Engineer: The target is the DUF4325 domain-containing protein from Clostridium bornimense: MVKLIVKNITGGNTSQDEATLLKQIIYENLEEYIELDFLGMDKIPSTFFFTLFSDLIYNKGRNFIIDKIKITNLKNPDAYNRMINGTNF

The starting nanobody, numbered sequentially rather than by an antibody scheme, is: EVQLVESGGGLVQAGESLRLSCAASGSIFFILSMGWYRQPPGKQREGVAAINFDGETKYAESVKGRFAISKANAKNTVYLQMNSLRPEDTAVYYCKVETIDGDYWGQGTQVTVSS

Predicted starting complex, target first:
Amino acid sequence: MVKLIVKNITGGNTSQDEATLLKQIIYENLEEYIELDFLGMDKIPSTFFFTLFSDLIYNKGRNFIIDKIKITNLKNPDAYNRMINGTNF
Amino acid sequence: EVQLVESGGGLVQAGESLRLSCAASGSIFFILSMGWYRQPPGKQREGVAAINFDGETKYAESVKGRFAISKANAKNTVYLQMNSLRPEDTAVYYCKVETIDGDYWGQGTQVTVSS
């Protein structure tokens, strides 16, 4: 398992440039299980998650991400869950 | 804000088909899914079909094999092909669009299936 401490990678910034950087690091480690640790960060904008995961969802599916990527210490899990779970009746 | 325009409802006989469409316009930021819900007379609104931005589809068990959802990404439009209609499909059908910023509902279009 590869643990990525998001604050250390982004410097606490949630801009689109930092989301793109984190996306690239995730792509480079997809052969491993990944933990994304949001310790020390405030609420994460929904656009940050969309930049991080939209292409991966499109190319590999939601179940791939759910199985590969563990989210920890996220203050606003609903923003992530809304995107990753898709529509359920 | 997002505006939804639904069309294609009407009165048909059992066994016939209808096609609903719903076009989304306005401040469209990152559509996550588009779908259809229905409210039968005297009942609660229930999900019918949805298509996620990645193309994954979901259907209510009662409509599987009869209804087909599709989308035209260039037009931000979702379609519901309703085949082999039954009287129990009678309902107001609502388009729903989920975006990263919130959910939006259409005004509803009446579908009435007579025996």

Analyst: All structures and binding effects here are computed estimates that experiments would have to confirm.

Engineer: Claim: the binder edit F53->M improves predicted binding. Agree or disagree?

Analyst: Disagree; it is predicted to bind worse, so the starting design remains the current lead. In CDR2, F53 rests against the target's helical S54 and I57. Methionine keeps I57 and trades S54 for R62, while binder E56 loses its salt bridge to that arginine. A flexible chain may fit this surface less well than a flat ring.

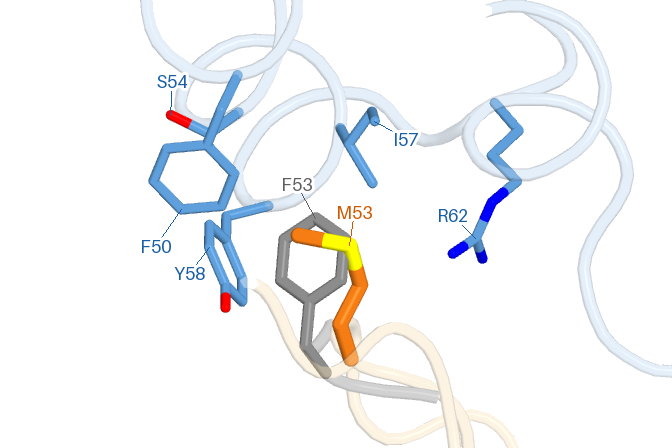
F53->M, with the old side chain gray, the new one orange, and target F50, S54, I57, Y58 and R62 blue. Only one of the repeated predictions is pictured each time, with dashes for its possible hydrogen bonds; only those that persist from model to model count as bonds in the text.

Engineer: Do S33->T and G102->D together leave binding unchanged?

Analyst: No, predicted binding goes up, and both edits carry forward. In CDR1, threonine only grazes target T87, which serine hydrogen-bonded. In CDR3, position 102 keeps its backbone hydrogen bond to target R82, and binder I100 adds another. Replacing glycine may steady the loop, but neither edit can be credited alone.

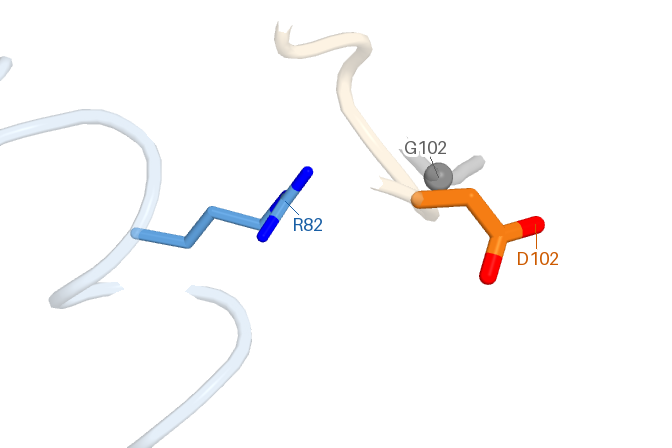
G102->D beside target R82.

Engineer: Does the variant with F53->Y and D101->I enhance binding?

Analyst: No, it sharply reduces predicted binding. Tyrosine keeps the packing against target F50, S54 and I57 and hydrogen-bonds to the S54 backbone, but loses contact with Y58. In CDR3, isoleucine gives up D101's hydrogen bond to target S46. Either edit could be responsible, and neither is kept.

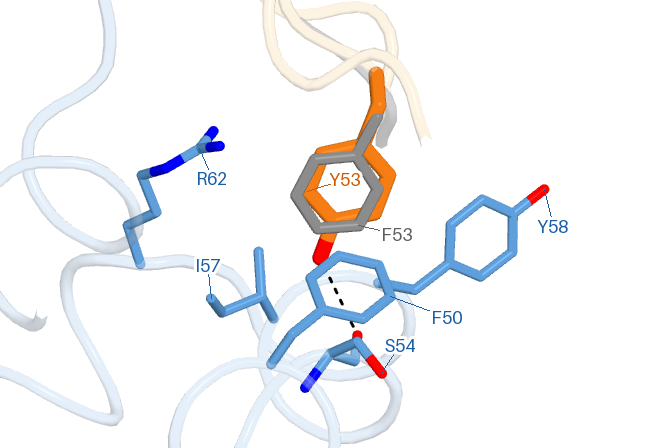
F53->Y among target F50, S54, I57, Y58 and R62.

Engineer: Claim: D54->M with I100->Y binds better than the current lead. Agree or disagree?

Analyst: Disagree; it is predicted to bind far worse. In the current lead, CDR2's D54 lies against target I57 and Y58 and forms a salt bridge with R62, while I100 nestles against target S46, T47 and F50. The variant has no reliable bound arrangement, so its contacts cannot say which edit does the harm.

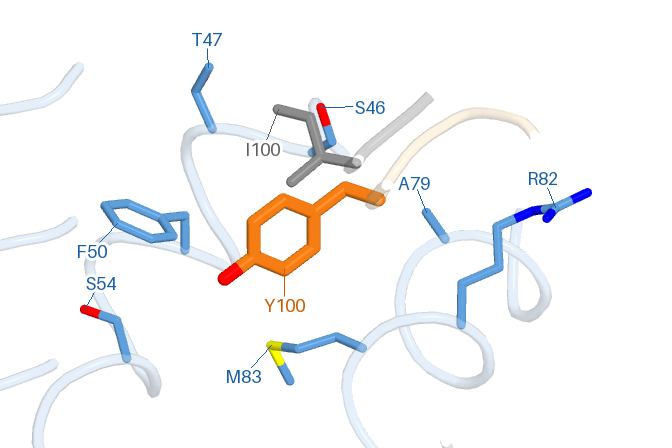
I100->Y with nearby target residues including S46, T47, F50 and R82.

Engineer: Does I100->R alone leave binding unchanged?

Analyst: No, predicted binding drops steeply, and again the binder cannot be placed with confidence. Isoleucine offers a compact, nonpolar surface to target S46, T47 and F50. A long, positive side chain probably suits that patch poorly, especially with target R82 nearby.

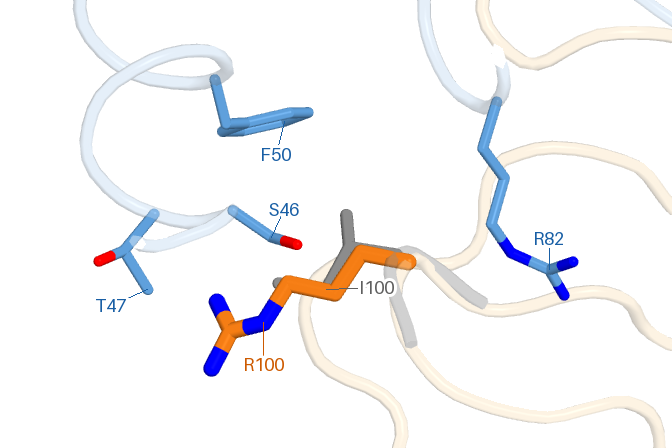
I100->R near target S46, T47, F50 and R82.

Engineer: Does T33->Q enhance binding?

Analyst: No, predicted binding is essentially unaltered, so T33 stays. Where threonine only brushes target T87, the longer glutamine lies against it and hydrogen-bonds to the N88 backbone. Other hydrogen bonds appear too, but packing is lost, including binder L32 against target F50 and binder A50 against target T87. The gains and losses may cancel.

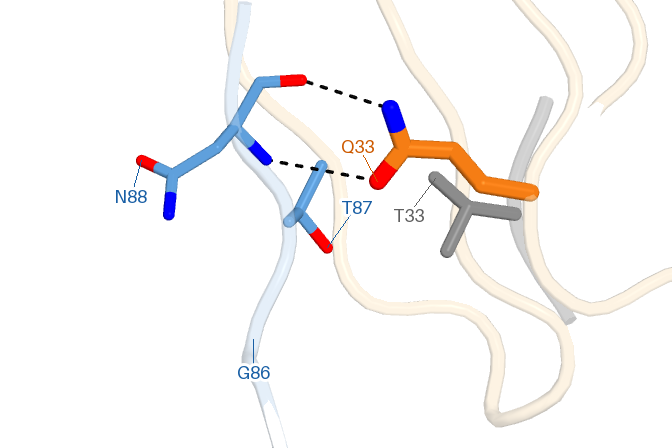
T33->Q beside target G86, T87 and N88.

Engineer: Claim: the N52->R variant is a better binder than the current lead. Agree or disagree?

Analyst: Agree, it is predicted to bind better and becomes the current lead. This CDR2 asparagine rests against target R62. Arginine keeps that contact and hydrogen-bonds to the backbone of target M83 and N85. Those bonds plausibly outweigh both the like charge near R62 and the loss of binder D54's salt bridge to it. Binder F29 also gains contact with target F50.

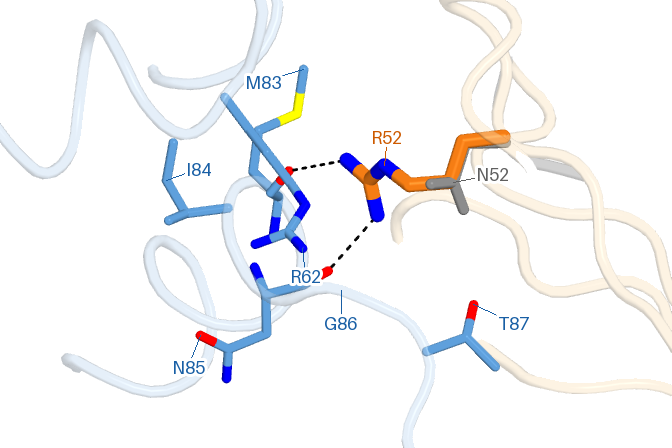
N52->R with target R62 and the stretch from M83 to T87.

Engineer: Does D101->N leave binding unchanged?

Analyst: Yes, predicted binding is about the same, and D101 stays. Both side chains hydrogen-bond to target S46, which suggests that this contact does not need a negative charge. Nearby, binder F29 leaves the target's T47 and F50 patch as binder F30, L32 and I100 gain contacts there.

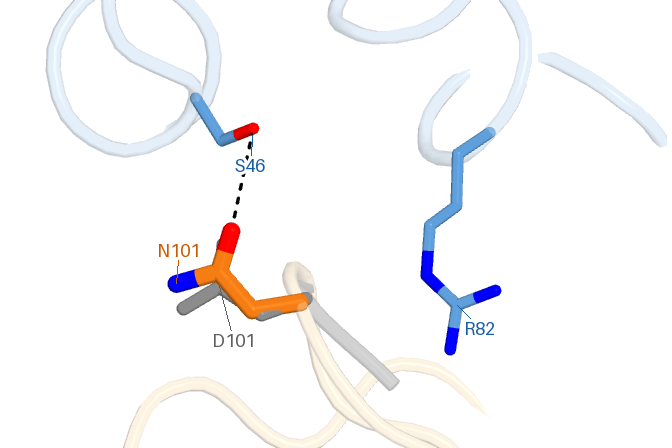
D101->N near target S46 and R82.

Engineer: Does D54->I enhance binding?

Analyst: No, it greatly reduces predicted binding. Isoleucine touches target I57 and Y58, just as aspartate does. Elsewhere, binder R52 trades its bond to the target's M83 backbone for one to T87, and framework Y37 loses target F89. Aspartate may help position the binder's R52, but the local contacts do not explain so large a drop.

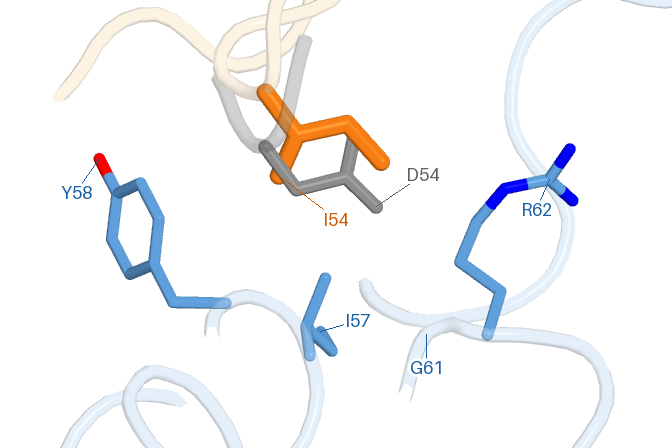
D54->I beside target I57, Y58, G61 and R62.

Engineer: Claim: T33->S with R52->A beats the current lead. Agree or disagree?

Analyst: Disagree; predicted binding is worse. Alanine cannot make arginine's hydrogen bonds to the backbone of target M83 and N85, and serine loses threonine's faint contact with target T87. Binder D54 regains its salt bridge with target R62, yet the variant still falls short. Losing arginine's bonds is a plausible cause, though the two edits are not separated here.

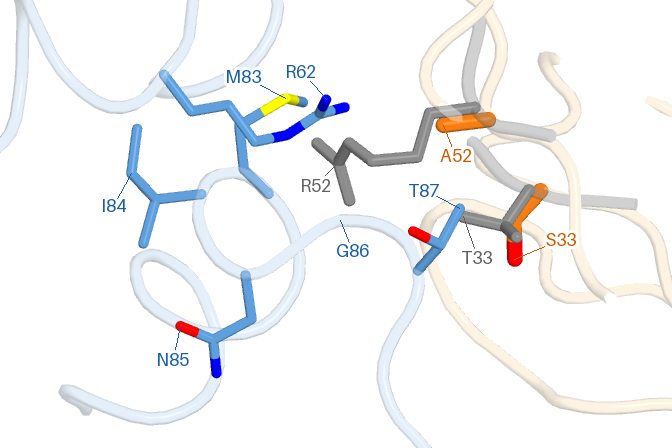
R52->A and T33->S with target R62 and residues M83 to T87.

Engineer: Do F30->M and E56->Y leave binding unchanged?

Analyst: No, predicted binding falls a long way. In CDR1, methionine still meets target F50, as phenylalanine does. In CDR2, tyrosine gives up E56's salt bridge and hardly reaches target R62. That negative charge may matter with binder R52 so close to R62, but the methionine could share the blame.

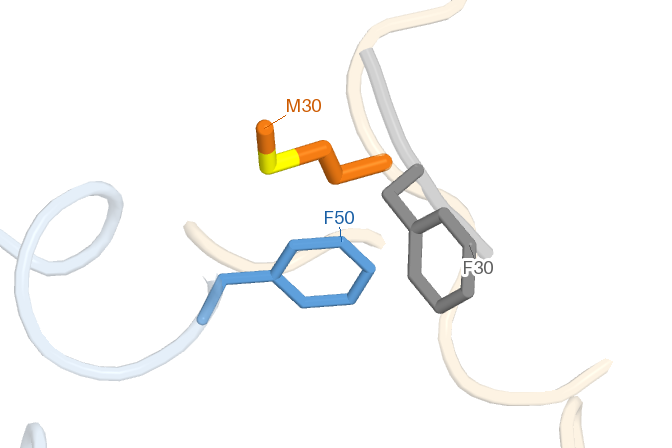
F30->M beside target F50.

Engineer: Does F30->D enhance binding?

Analyst: No, it strongly reduces predicted binding. Aspartate keeps little of phenylalanine's contact with target F50, while binder I100 loses target T47 and binder K58 loses its packing against target T87. A charged group that prefers water is probably costly beside this nonpolar ring.

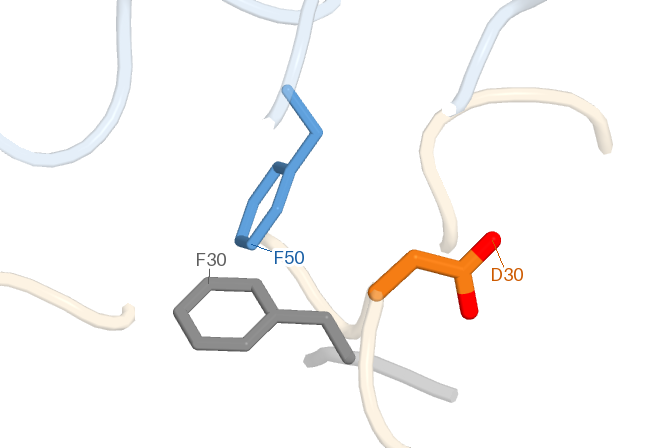
F30->D beside target F50.

Engineer: Claim: D54->R makes a better binder than the current lead. Agree or disagree?

Analyst: Disagree; it is predicted to bind far worse, with no dependable bound structure. Aspartate fits against target I57 and Y58. Arginine would add bulk and another positive charge near target R62 and binder R52, so crowding or repulsion may contribute.

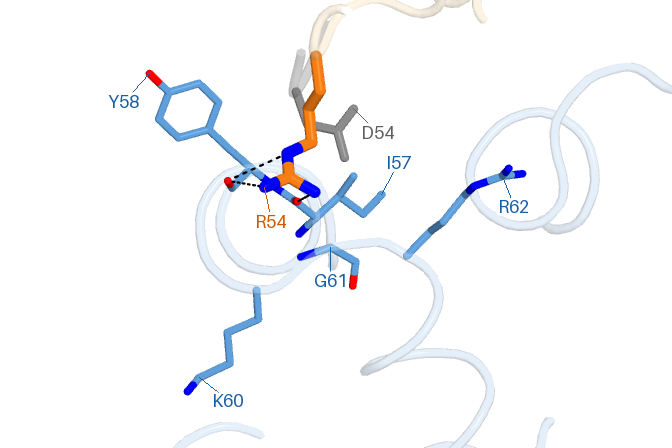
D54->R near target I57, Y58, K60, G61 and R62.

Engineer: Does F30->A leave binding unchanged?

Analyst: No, predicted binding goes up, making this the current lead. Alanine still touches target F50, and binder L32, F53 and I100 now close around that ring too. A small nonpolar residue may leave its neighbors room to pack, without the charge that aspartate brings.

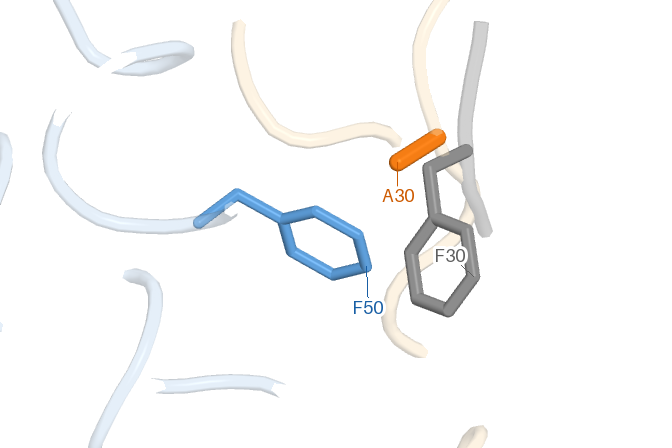
F30->A beside target F50.

Engineer: Does D54->F enhance binding?

Analyst: No, it reduces predicted binding by a wide margin. The ring keeps contact with target Y58 but shifts from I57 to S54. Binder F53 loses target S54, and binder R52 loses its bond to the target's M83 backbone. The larger side chain seems to disturb its CDR2 neighbors.

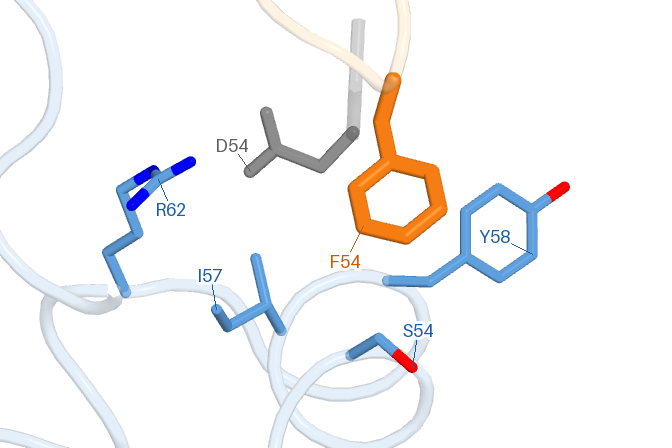
D54->F among target S54, I57, Y58 and R62.

Engineer: Claim: T33->I with F53->E improves on the current lead. Agree or disagree?

Analyst: Disagree; predicted binding is far worse, and the binder's placement becomes uncertain. In the current lead, T33 only skims target T87, whereas F53 covers target F50, S54 and I57. Putting a charge on that largely nonpolar patch is a likely problem, although the isoleucine's part is unknown.

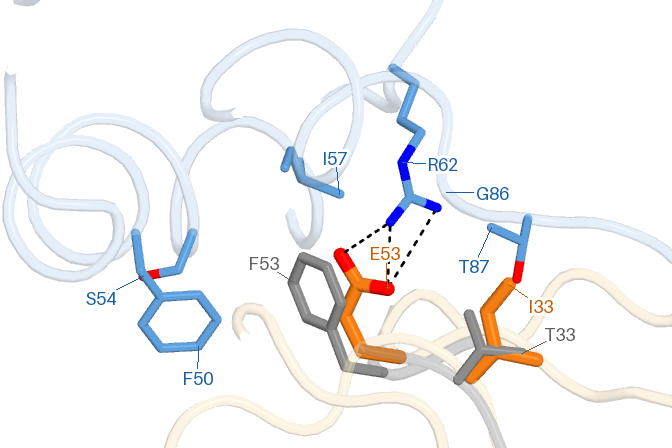
F53->E and T33->I with target F50, S54, I57, R62, G86 and T87.

Engineer: Which design comes out best overall?

Analyst: The one carrying F30->A, S33->T, N52->R and G102->D. It has a confidently modelled interface and is predicted to bind far better than the start. Its sequence is: EVQLVESGGGLVQAGESLRLSCAASGSIFAILTMGWYRQPPGKQREGVAAIRFDGETKYAESVKGRFAISKANAKNTVYLQMNSLRPEDTAVYYCKVETIDDDYWGQGTQVTVSS

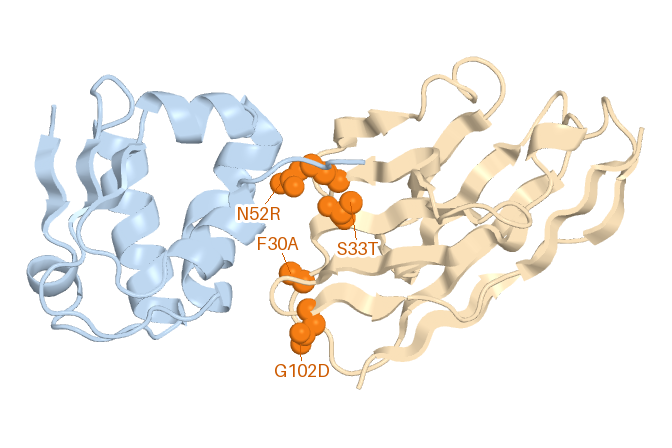
The whole final complex, with the target pale blue, the binder pale orange and the side chains that differ from the start as orange spheres.

Engineer: What does this target want from a binder?

Analyst: The predictions favor a nonpolar cluster around target F50, made of binder F29, A30, L32, F53 and I100. Among the residues tried, they prefer small alanine at 30, phenylalanine at 53 and compact isoleucine at 100.

Around that cluster, they favor polar contacts. Binder R52 reaches the backbone of target M83 and N85, and binder E56 pairs with target R62. Aspartate is preferred at binder position 54 even without its salt bridge. CDR3 holds target R82 through backbone hydrogen bonds from T99, I100 and D102 and a salt bridge from D103. Binder Y37, A50 and K58 cover the target's T87 and F89, though no edit tests them. There is some latitude in the binder at 33, for threonine or glutamine, and at 101, for aspartate or asparagine.

The predictions argue against putting charges into the cluster around target F50, replacing binder D54 with a hydrophobic or positive residue, and assuming that a larger side chain or an extra hydrogen bond will improve binding.